Shaping a Minibinder for a Thioredoxin Domain-Containing Protein

The target is a thioredoxin domain-containing protein from Actinomycetota, possibly a single domain of it. The site centres on two loops, one with an aromatic ring and one rich in acidic residues, flanked by helices and strands.

Target sequence: MRVDSGERANLAFVATDPSTHLTVATMDGAEQTLSQWLTTFNLLVVVIDPYTHESGWIIPTTDRIFAHYEEADVRCAFLVTGNGDGARQYLGKYADRWLVLTDENRELVGSLSLDRLPALIHIGQDGSLVGSAEGWDPPQWRQVLEGVEEAMAWRSRPLLPTSEDPGAFEGTPALT

Starting minibinder, 63 residues: MSEEAKELLEELKRRYSESFVRYFNKFTQKYAGKSIEELDAEEFLKYKREFKRLAKKNPIFVQ

Here is the predicted structure of the unmutated complex.
């Protein structure tokens, strides 16, 4: 029964609050729970599938975003759905600049109910999902970042997109 | 400490947990040889920026 109506619709689910007890490791293997990564600061992550080309297209854009918020009260990180060695190789020089977290088994991606990667995700210190954007869609990314600016009382003028950013793309499946 | 520095310290205490303030104080004692109450405004902003960079890459000394 497809939904003739609905509509089972149904039930398109959007991203949801994650399970904060999940362990999230750095690229080098240091393990903390998501709740520990949420101490002091909200978390802003860009979720990357290292087994695709498409996630890589947004890495320079992400670098510019993270640099914009470098002194803000938000913890910025890549979240890579592979192991630490794969993450380092995929991100190259950017892995030396920014915090890199891994989600090799995609447990956090699954807990967030993400459908497509890359994704921009803003999680509050209380574990709530404050904003999300899946794939690369500049208006949606801008909306998430406006939420970050509001939460942090950060006065900035984000330049998104710029002519150096790629054209919008839907991304690839978050779970395969 | 100057009036400007006092305002910075009060804002810090309003925005951050007691644990954050305590670890920031340890950081300034280690790297500046001063408690957070001994910093002038310029030093306060400098060391706060440096401490935040550390704190953003790790959960701060865990809770």
């Amino acid at each position: 029964m497809r939904v003739d109506s609905g509509e089972r619709a149904n039930l398109a689910f959007v991203a949801t609050d994650p399970s904060t007890h999940l362990t999230v490791a750095t690229m080098d293997g240091a393990e903390q729970t998501l709740s520990q990564w949420l101490t002091t600061f909200n978390l802003l992550v860009v979720v990357i599938d290292p087994y695709t080309h498409e996630s890589g297209w947004i890495i320079p854009t992400t670098d510019r975003i993270f640099a914009h918020y470098e002194e803000a009260d938000v913890r910025c990180a890549f979240l890579v759905t592979g192991n630490g060695d794969g993450a380092r190789q995929y991100l190259g020089k950017y892995a030396d600049r920014w915090l890199v977290l891994t989600d090799e088994n995609r447990e956090l991606v699954g807990s967030l109910s993400l459908d497509r990667l890359p994704a921009l995700i803003h999680i509050g210190q209380d574990g709530s999902l404050v904003g999300s954007a899946e794939g690369w869609d500049p208006p949606q990314w801008r909306q998430v970042l406006e939420g970050v600016e509001e939460a942090m009382a950060w006065r900035s003028r984000p330049l998104l997109p710029t002519s150096e950013d790629p054209g919008a793309f839907e991304g690839t499946p978050a779970l395969t | 400490m100057s009036e400007e520095a006092k305002e910075l310290l009060e804002e810090l205490k309003r925005r951050y947990s007691e644990s954050f303030v305590r670890y920031f104080n340890k950081f300034t004692q280690k790297y500046a040889g001063k408690s957070i109450e001994e910093l002038d405004a310029e030093e306060f902003l400098k060391y706060k920026r440096e401490f935040k960079r550390l704190a953003k890459k790790n959960p701060i000394f865990v809770q």

The target's loops hold Thr39 to Phe41 and Glu70 to Val74, with Gln32, Gln36, Trp37 and Arg75 nearby. The binder meets them with its third helix, the loop after it, and residues near the start of its second helix. All structures and outcomes here are computed and would need confirming by experiment. In each round, a script makes substitutions in the best design so far, called the reference, and the variant is compared with it.

Q: What does K56E, in the binder's third helix, do?

A: The variant is predicted to bind far worse and is dropped. Binder Lys56 rests against target Phe41 and hydrogen-bonds to the backbone of target Tyr69, Glu70, Ala72 and Val74. With glutamate, no reliable binding arrangement emerges. A carboxylate cannot donate hydrogen bonds to backbone carbonyls, and the acidic loop probably repels it.

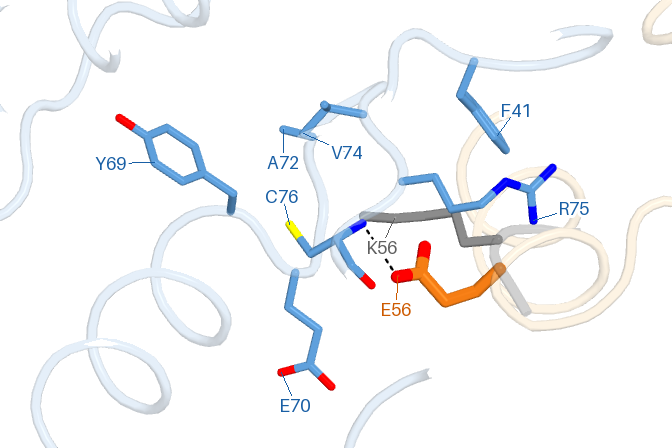
K56E, with the old side chain in gray, the new in orange, and target residues including Phe41, Glu70, Ala72 and Val74 in blue. In every panel, a dashed line is a polar contact in that particular model; the text goes by what most predictions agree on, which may be fewer bonds.

Q: What about A55K, one position earlier?

A: This too is predicted to bind far worse, so the reference stands. Binder Ala55 touches target Phe41, and its backbone hydrogen-bonds to target Arg75. The lysine variant cannot be placed with confidence, perhaps because a long, positive side chain fits poorly between a ring and an arginine.

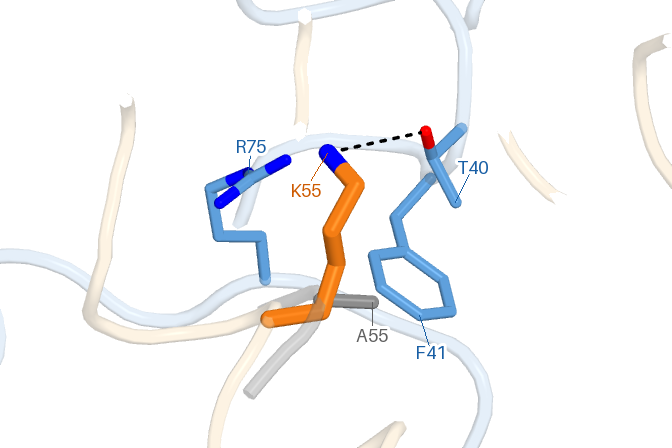
A55K beside target Thr40, Phe41 and Arg75.

Q: How does P59D, in the loop after the third helix, fare?

A: Predicted binding is far worse, and the substitution is discarded. Binder Pro59 nestles against target Gln32, Gln36 and Trp37, whereas the aspartate variant finds no convincing position. Trading a rigid, nonpolar ring for a charge may both loosen the loop and spoil that fit.

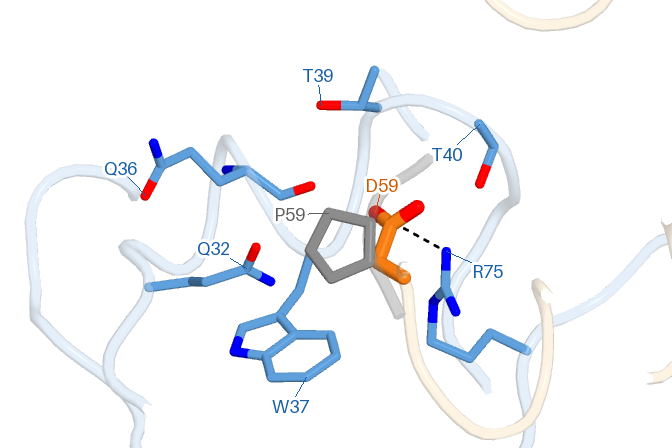
P59D with target residues including Gln32, Gln36 and Trp37.

Q: What follows from K52R/K57Y, both in the third helix?

A: The pair is predicted to bind far worse and is left behind. Binder Lys52 lies against target Phe41, hydrogen-bonds to the Glu71 backbone and forms a salt bridge with Asp73. Arginine pairs with both of those acids but leaves Phe41. Binder Tyr57 reaches target Arg97, Trp98 and Leu99, a patch the lysine only grazes. Losing the Phe41 contact may matter, but the two effects cannot be separated.

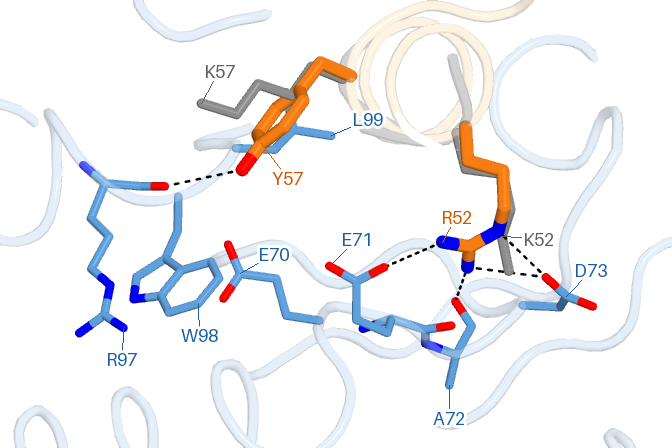
K52R/K57Y with target Glu70 to Asp73 and Arg97 to Leu99.

Q: Suppose the substitution is K56N?

A: The design is predicted to bind worse, so lysine stays. Binder Asn56 keeps the hydrogen bond from its own backbone to target Arg75 and adds one to the target's Cys76 backbone, but it gives up Phe41 and the acidic loop. Binder Lys52 also loses its salt bridge to target Asp73. A short, neutral amide seems unable to stand in for lysine's reach and charge.

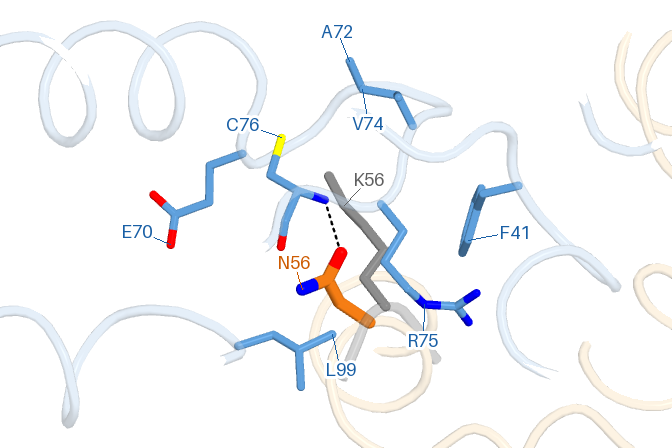
K56N with target residues including Phe41, Arg75 and Cys76.

Q: And A55V, in the same helix?

A: Valine is predicted to bind better, and this variant becomes the reference. Binder Val55 keeps alanine's contacts with target Phe41 and Arg75 and also touches Thr40. Since lysine fares badly here, the likely preference is for a modest amount of nonpolar bulk.

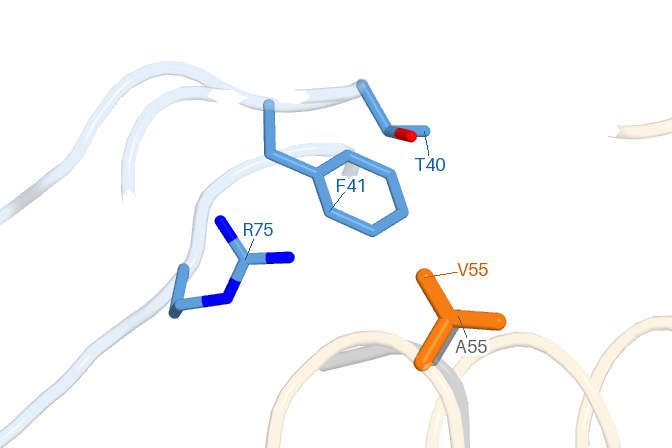
A55V beside target Thr40, Phe41 and Arg75.

Q: What comes of A5L/I60G, in the first helix and the C-terminal loop?

A: Together they are predicted to bind better, and both carry forward. Binder position 5 has no lasting target contact with either side chain, and position 60 only brushes target Gln32 before and after. Binder Lys56 even loses its hydrogen bond to the target's Tyr69 backbone. The contacts do not explain the gain, and neither substitution can claim it alone.

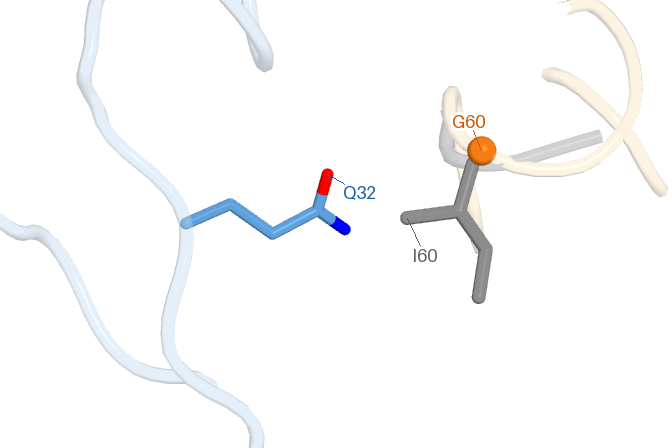
I60G near target Gln32.

Q: How about Y16K/K56F, in the loop before the second helix and in the third helix?

A: This variant is predicted to bind far worse and is dropped. Binder Tyr16 touches target Thr40 and hydrogen-bonds to Asp73, while binder Lys56 engages the acidic loop's backbone. With both replaced, no dependable complex appears. Phenylalanine cannot make lysine's side-chain hydrogen bonds, though losing the tyrosine may also contribute.

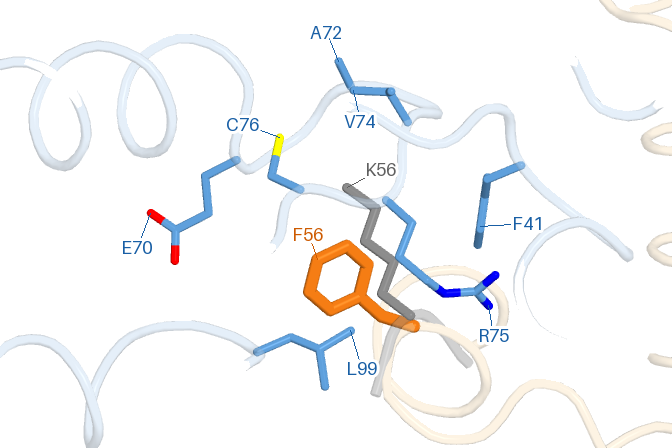
K56F with target residues including Phe41, Ala72, Val74 and Arg75.

Q: What does R49N/K52H do in the third helix?

A: Binding is predicted to be far worse, and the reference holds. Binder Arg49 forms a salt bridge with target Glu71, whereas asparagine makes no lasting contact. Binder His52 touches target Phe41 and Glu71 and bonds to the Ala72 backbone, but lacks lysine's salt bridge to Asp73. New hydrogen bonds from binder Ser17 and Ser19 to target Gln125 apparently cannot make up for the lost charge pairing.

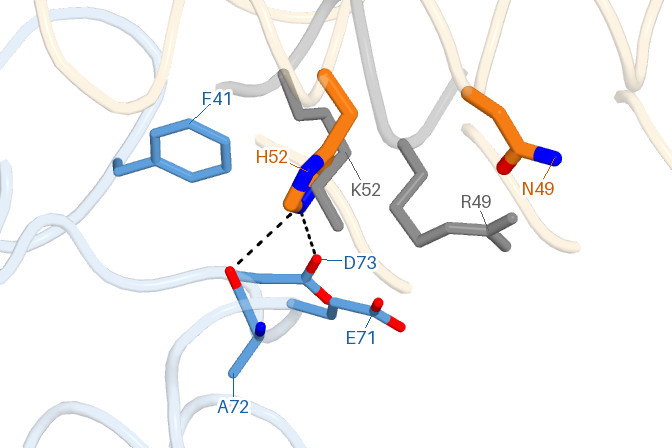
R49N/K52H with target Phe41, Glu71, Ala72 and Asp73.

Q: What happens with K52Y/K56D, one helical turn apart?

A: The combination is predicted to bind far worse, so both lysines remain. Each normally touches target Phe41 and bonds to the acidic loop, and without them the binder has no trustworthy placement. Aspartate plausibly shares glutamate's difficulty at binder position 56, although this round does not isolate it.

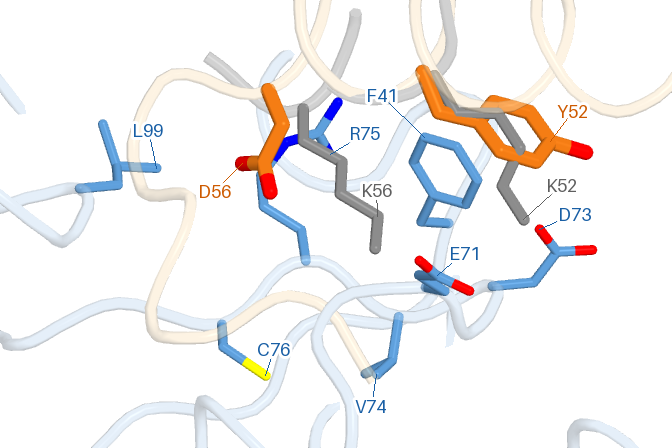
K52Y/K56D laid onto the earlier design's pose, with target residues including Phe41, Glu71 and Asp73.

Q: Where does F61I, in the C-terminal loop, lead?

A: It is predicted to bind better and joins the reference. Neither phenylalanine nor isoleucine at binder position 61 stays in contact with the target, so the contacts offer no explanation. An effect on the loop's own shape is possible.

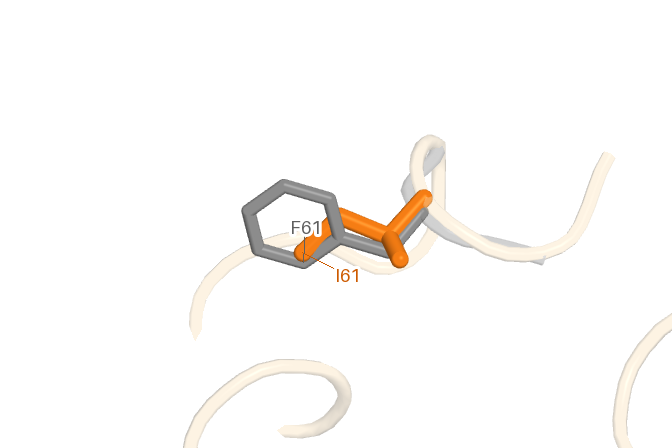
F61I, with no target residue close enough to be drawn.

Q: What of T28S/K57L, in the second and third helices?

A: The variant is predicted to bind about as well as the reference and is not adopted. Binder position 28 has no steady target contact either way. Binder Leu57 settles against target Leu99, which lysine only skims, while binder Asn58 loses its hydrogen bond to target Gln32. These changes may cancel, or each may matter little.

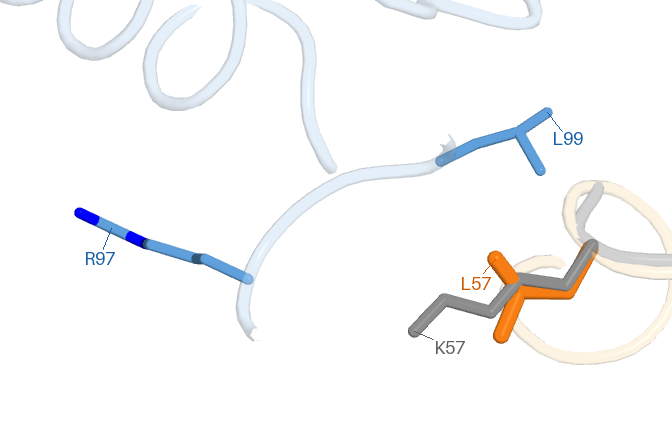
K57L beside target Arg97 and Leu99.

Q: How does the design respond to R49Y/P59S?

A: It is predicted to bind far worse, and neither substitution is kept. In the reference, binder Arg49 pairs with target Glu71, and binder Pro59 fits against target Gln32, Gln36 and Trp37. The variant yields no credible binding geometry. The lost charge, the lost ring or both could be responsible.

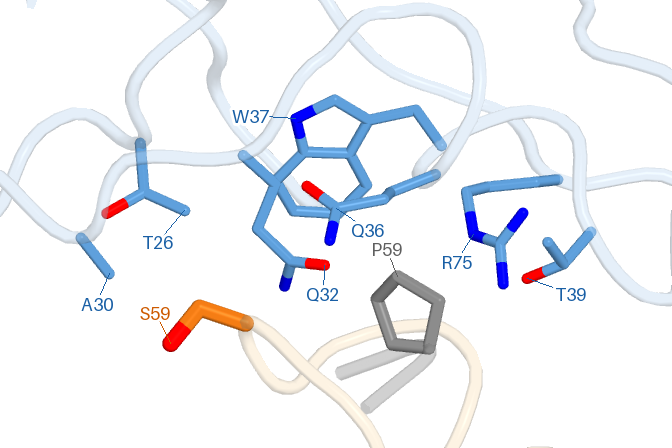
P59S laid onto the earlier design's pose, with target residues including Gln32, Gln36 and Trp37.

Q: And P59A on its own?

A: With alanine the design is predicted to bind far worse, so proline stays. Binder Ala59 still touches target Gln32 and Trp37 but no longer Gln36. Binder Asn58 loses its bond to target Gln32, and the salt bridge to target Glu71 passes from binder Arg49 to Arg53. Since alanine and aspartate both fare badly, proline's shape and stiffness probably matter, beyond its lack of charge.

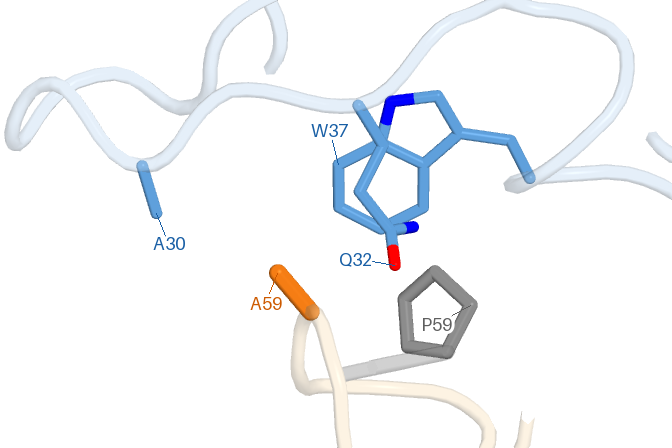
P59A, with the old binder laid onto the new pose, beside target Ala30, Gln32 and Trp37.

Q: What is the effect of R49D, in the third helix?

A: Predicted binding is far worse, and arginine is retained. Binder Asp49 loses the salt bridge to target Glu71 and finds no lasting partner. Binder Lys52 lets go of that glutamate's backbone, and binder Asn58 and Pro59 lose target Gln32. Putting an acid near the acidic loop seems to disturb the interface well beyond the substituted position.

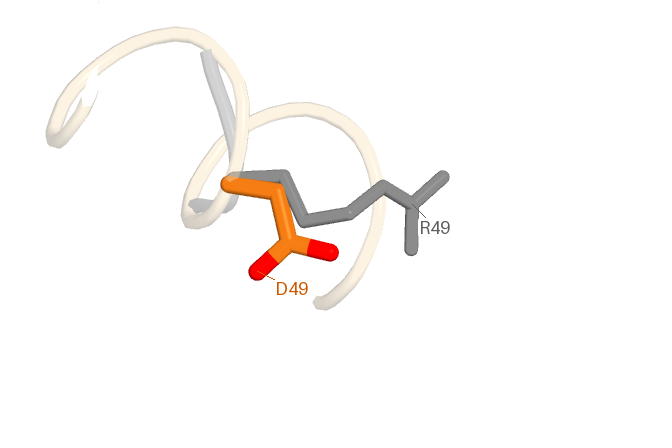
R49D, with the old binder laid onto the new pose and no target residue close enough to be drawn.

Q: What does F20I/K56R bring to the second and third helices?

A: The pair is predicted to bind far worse and is set aside. Binder Phe20 leans on target Thr40, which isoleucine hardly reaches. Binder Arg56 keeps lysine's contacts and also lies against target Arg75, while binder Asn58 loses target Gln32. The cost could come from the smaller side chain at 20 or the bulkier charged group at 56; the contacts do not settle which.

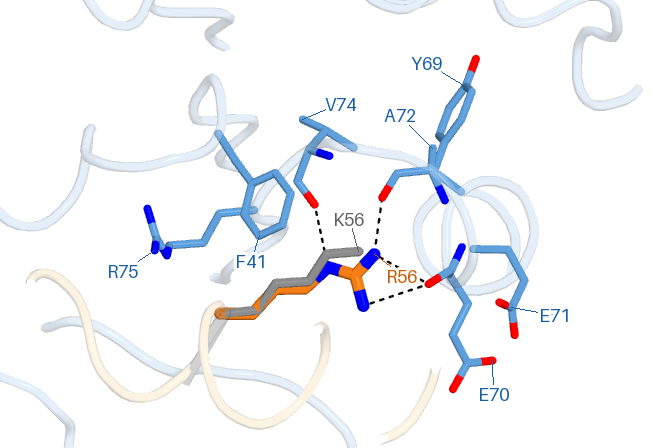
K56R with target Phe41, Tyr69 to Ala72, Val74 and Arg75.

Q: How does K52H fare alone?

A: It is predicted to bind worse, leaving the reference unchanged. Binder His52 keeps target Phe41, touches Glu71 and bonds to the Ala72 backbone, but offers Asp73 a hydrogen bond in place of a salt bridge. Mostly neutral histidine is probably a weaker partner for this loop. The larger drop with R49N/K52H suggests that losing binder Arg49 adds a cost, although that round uses an earlier reference.

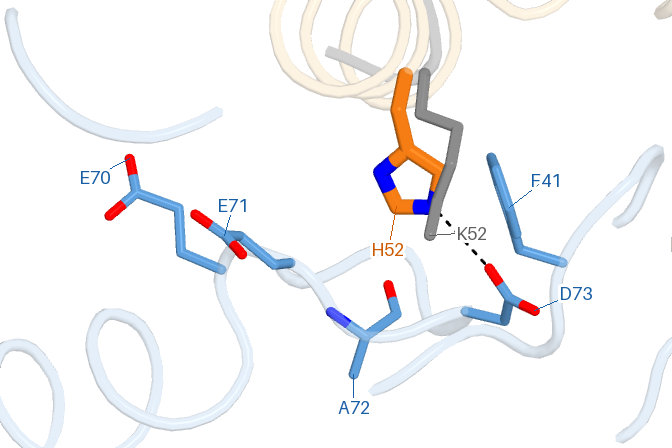
K52H with target Phe41 and Glu70 to Asp73.

Q: Suppose we take K52I/N58V, in the third helix and the following loop?

A: This design is predicted to bind far worse and is not kept. Binder Ile52 touches target Phe41 but makes no polar bonds to the acidic loop. Binder Val58 loses asparagine's bond to target Gln32 and bonds through its backbone to target Arg75, while binder Val55 slips off target Thr40. Nonpolar contact alone may be too little at 52, though the substitutions are not tested separately.

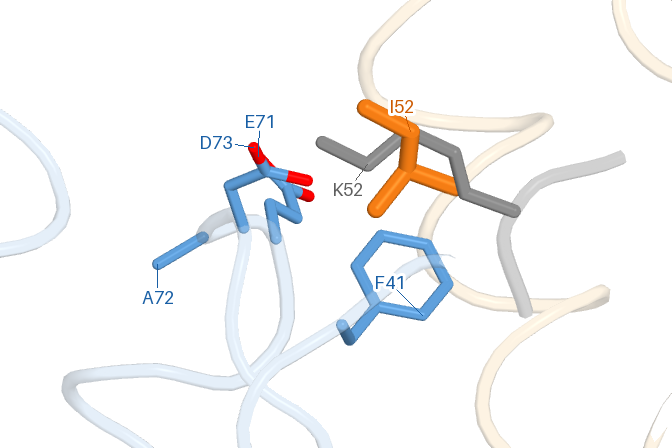
K52I with target Phe41, Glu71, Ala72 and Asp73.

Q: What about P59E/Q63R, at the binder's C-terminal end?

A: The variant is predicted to bind far worse, and the reference stands. Binder Glu59 leaves target Gln32, Gln36 and Trp37 to touch Thr39, hydrogen-bond to Thr40 and form a salt bridge with Arg75. Binder position 63 only grazes the target either way. The result fits the other proline replacements, though a contribution from Q63R cannot be excluded.

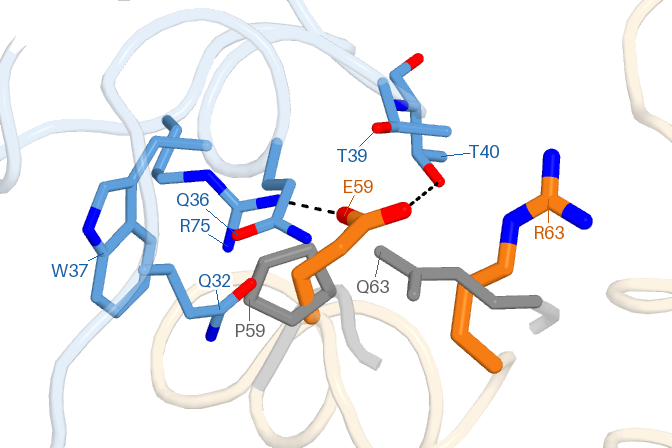
P59E/Q63R with target Gln32, Gln36, Trp37, Thr39, Thr40 and Arg75.

The best design overall carries A5L/A55V/I60G/F61I. It is predicted to bind far better than the starting design, and its interface is modelled with confidence.

Final sequence: MSEELKELLEELKRRYSESFVRYFNKFTQKYAGKSIEELDAEEFLKYKREFKRLVKKNPGIVQ

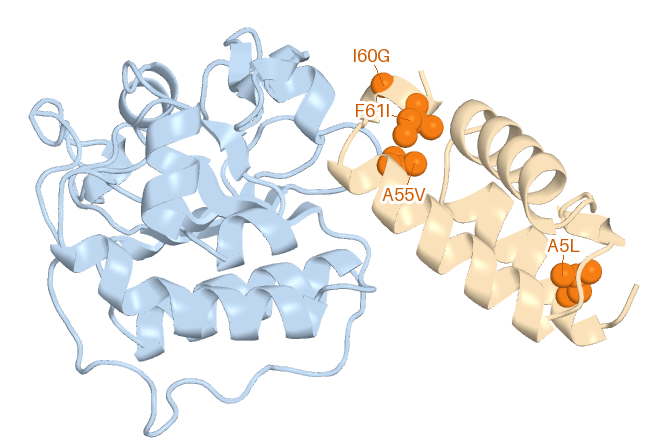
The whole final complex, with the target pale blue, the binder pale orange and side chains that differ from the start as orange spheres.

At the target's acidic loop, the predictions favor long, positive side chains on the binder's third helix: Arg49 for target Glu71, Lys52 for target Asp73, and Lys56 for the loop's backbone. Both lysines also lie against target Phe41, so their hydrocarbon stems probably count along with their charges. Arginine at 52 or 56 appears only in paired substitutions, each predicted to bind far worse.

Next to those charges, the predictions favor a compact, nonpolar valine at binder position 55, against target Thr40 and Phe41, and proline at binder position 59, against target Gln32, Gln36 and Trp37. Binder Arg15, Tyr16 and Phe20 extend the modelled interface around target Asp73 and Thr40, and binder Asn58 bonds to target Gln32, though none is tested alone. Binder Leu5 and Gly60, taken together, and Ile61 are favored for reasons the contacts do not reveal.

The predictions argue against acids at binder positions 49, 56 and 59, lysine at 55, neutral replacements for the lysines at 52 and 56, and giving up Pro59, even when the replacement makes new contacts of its own.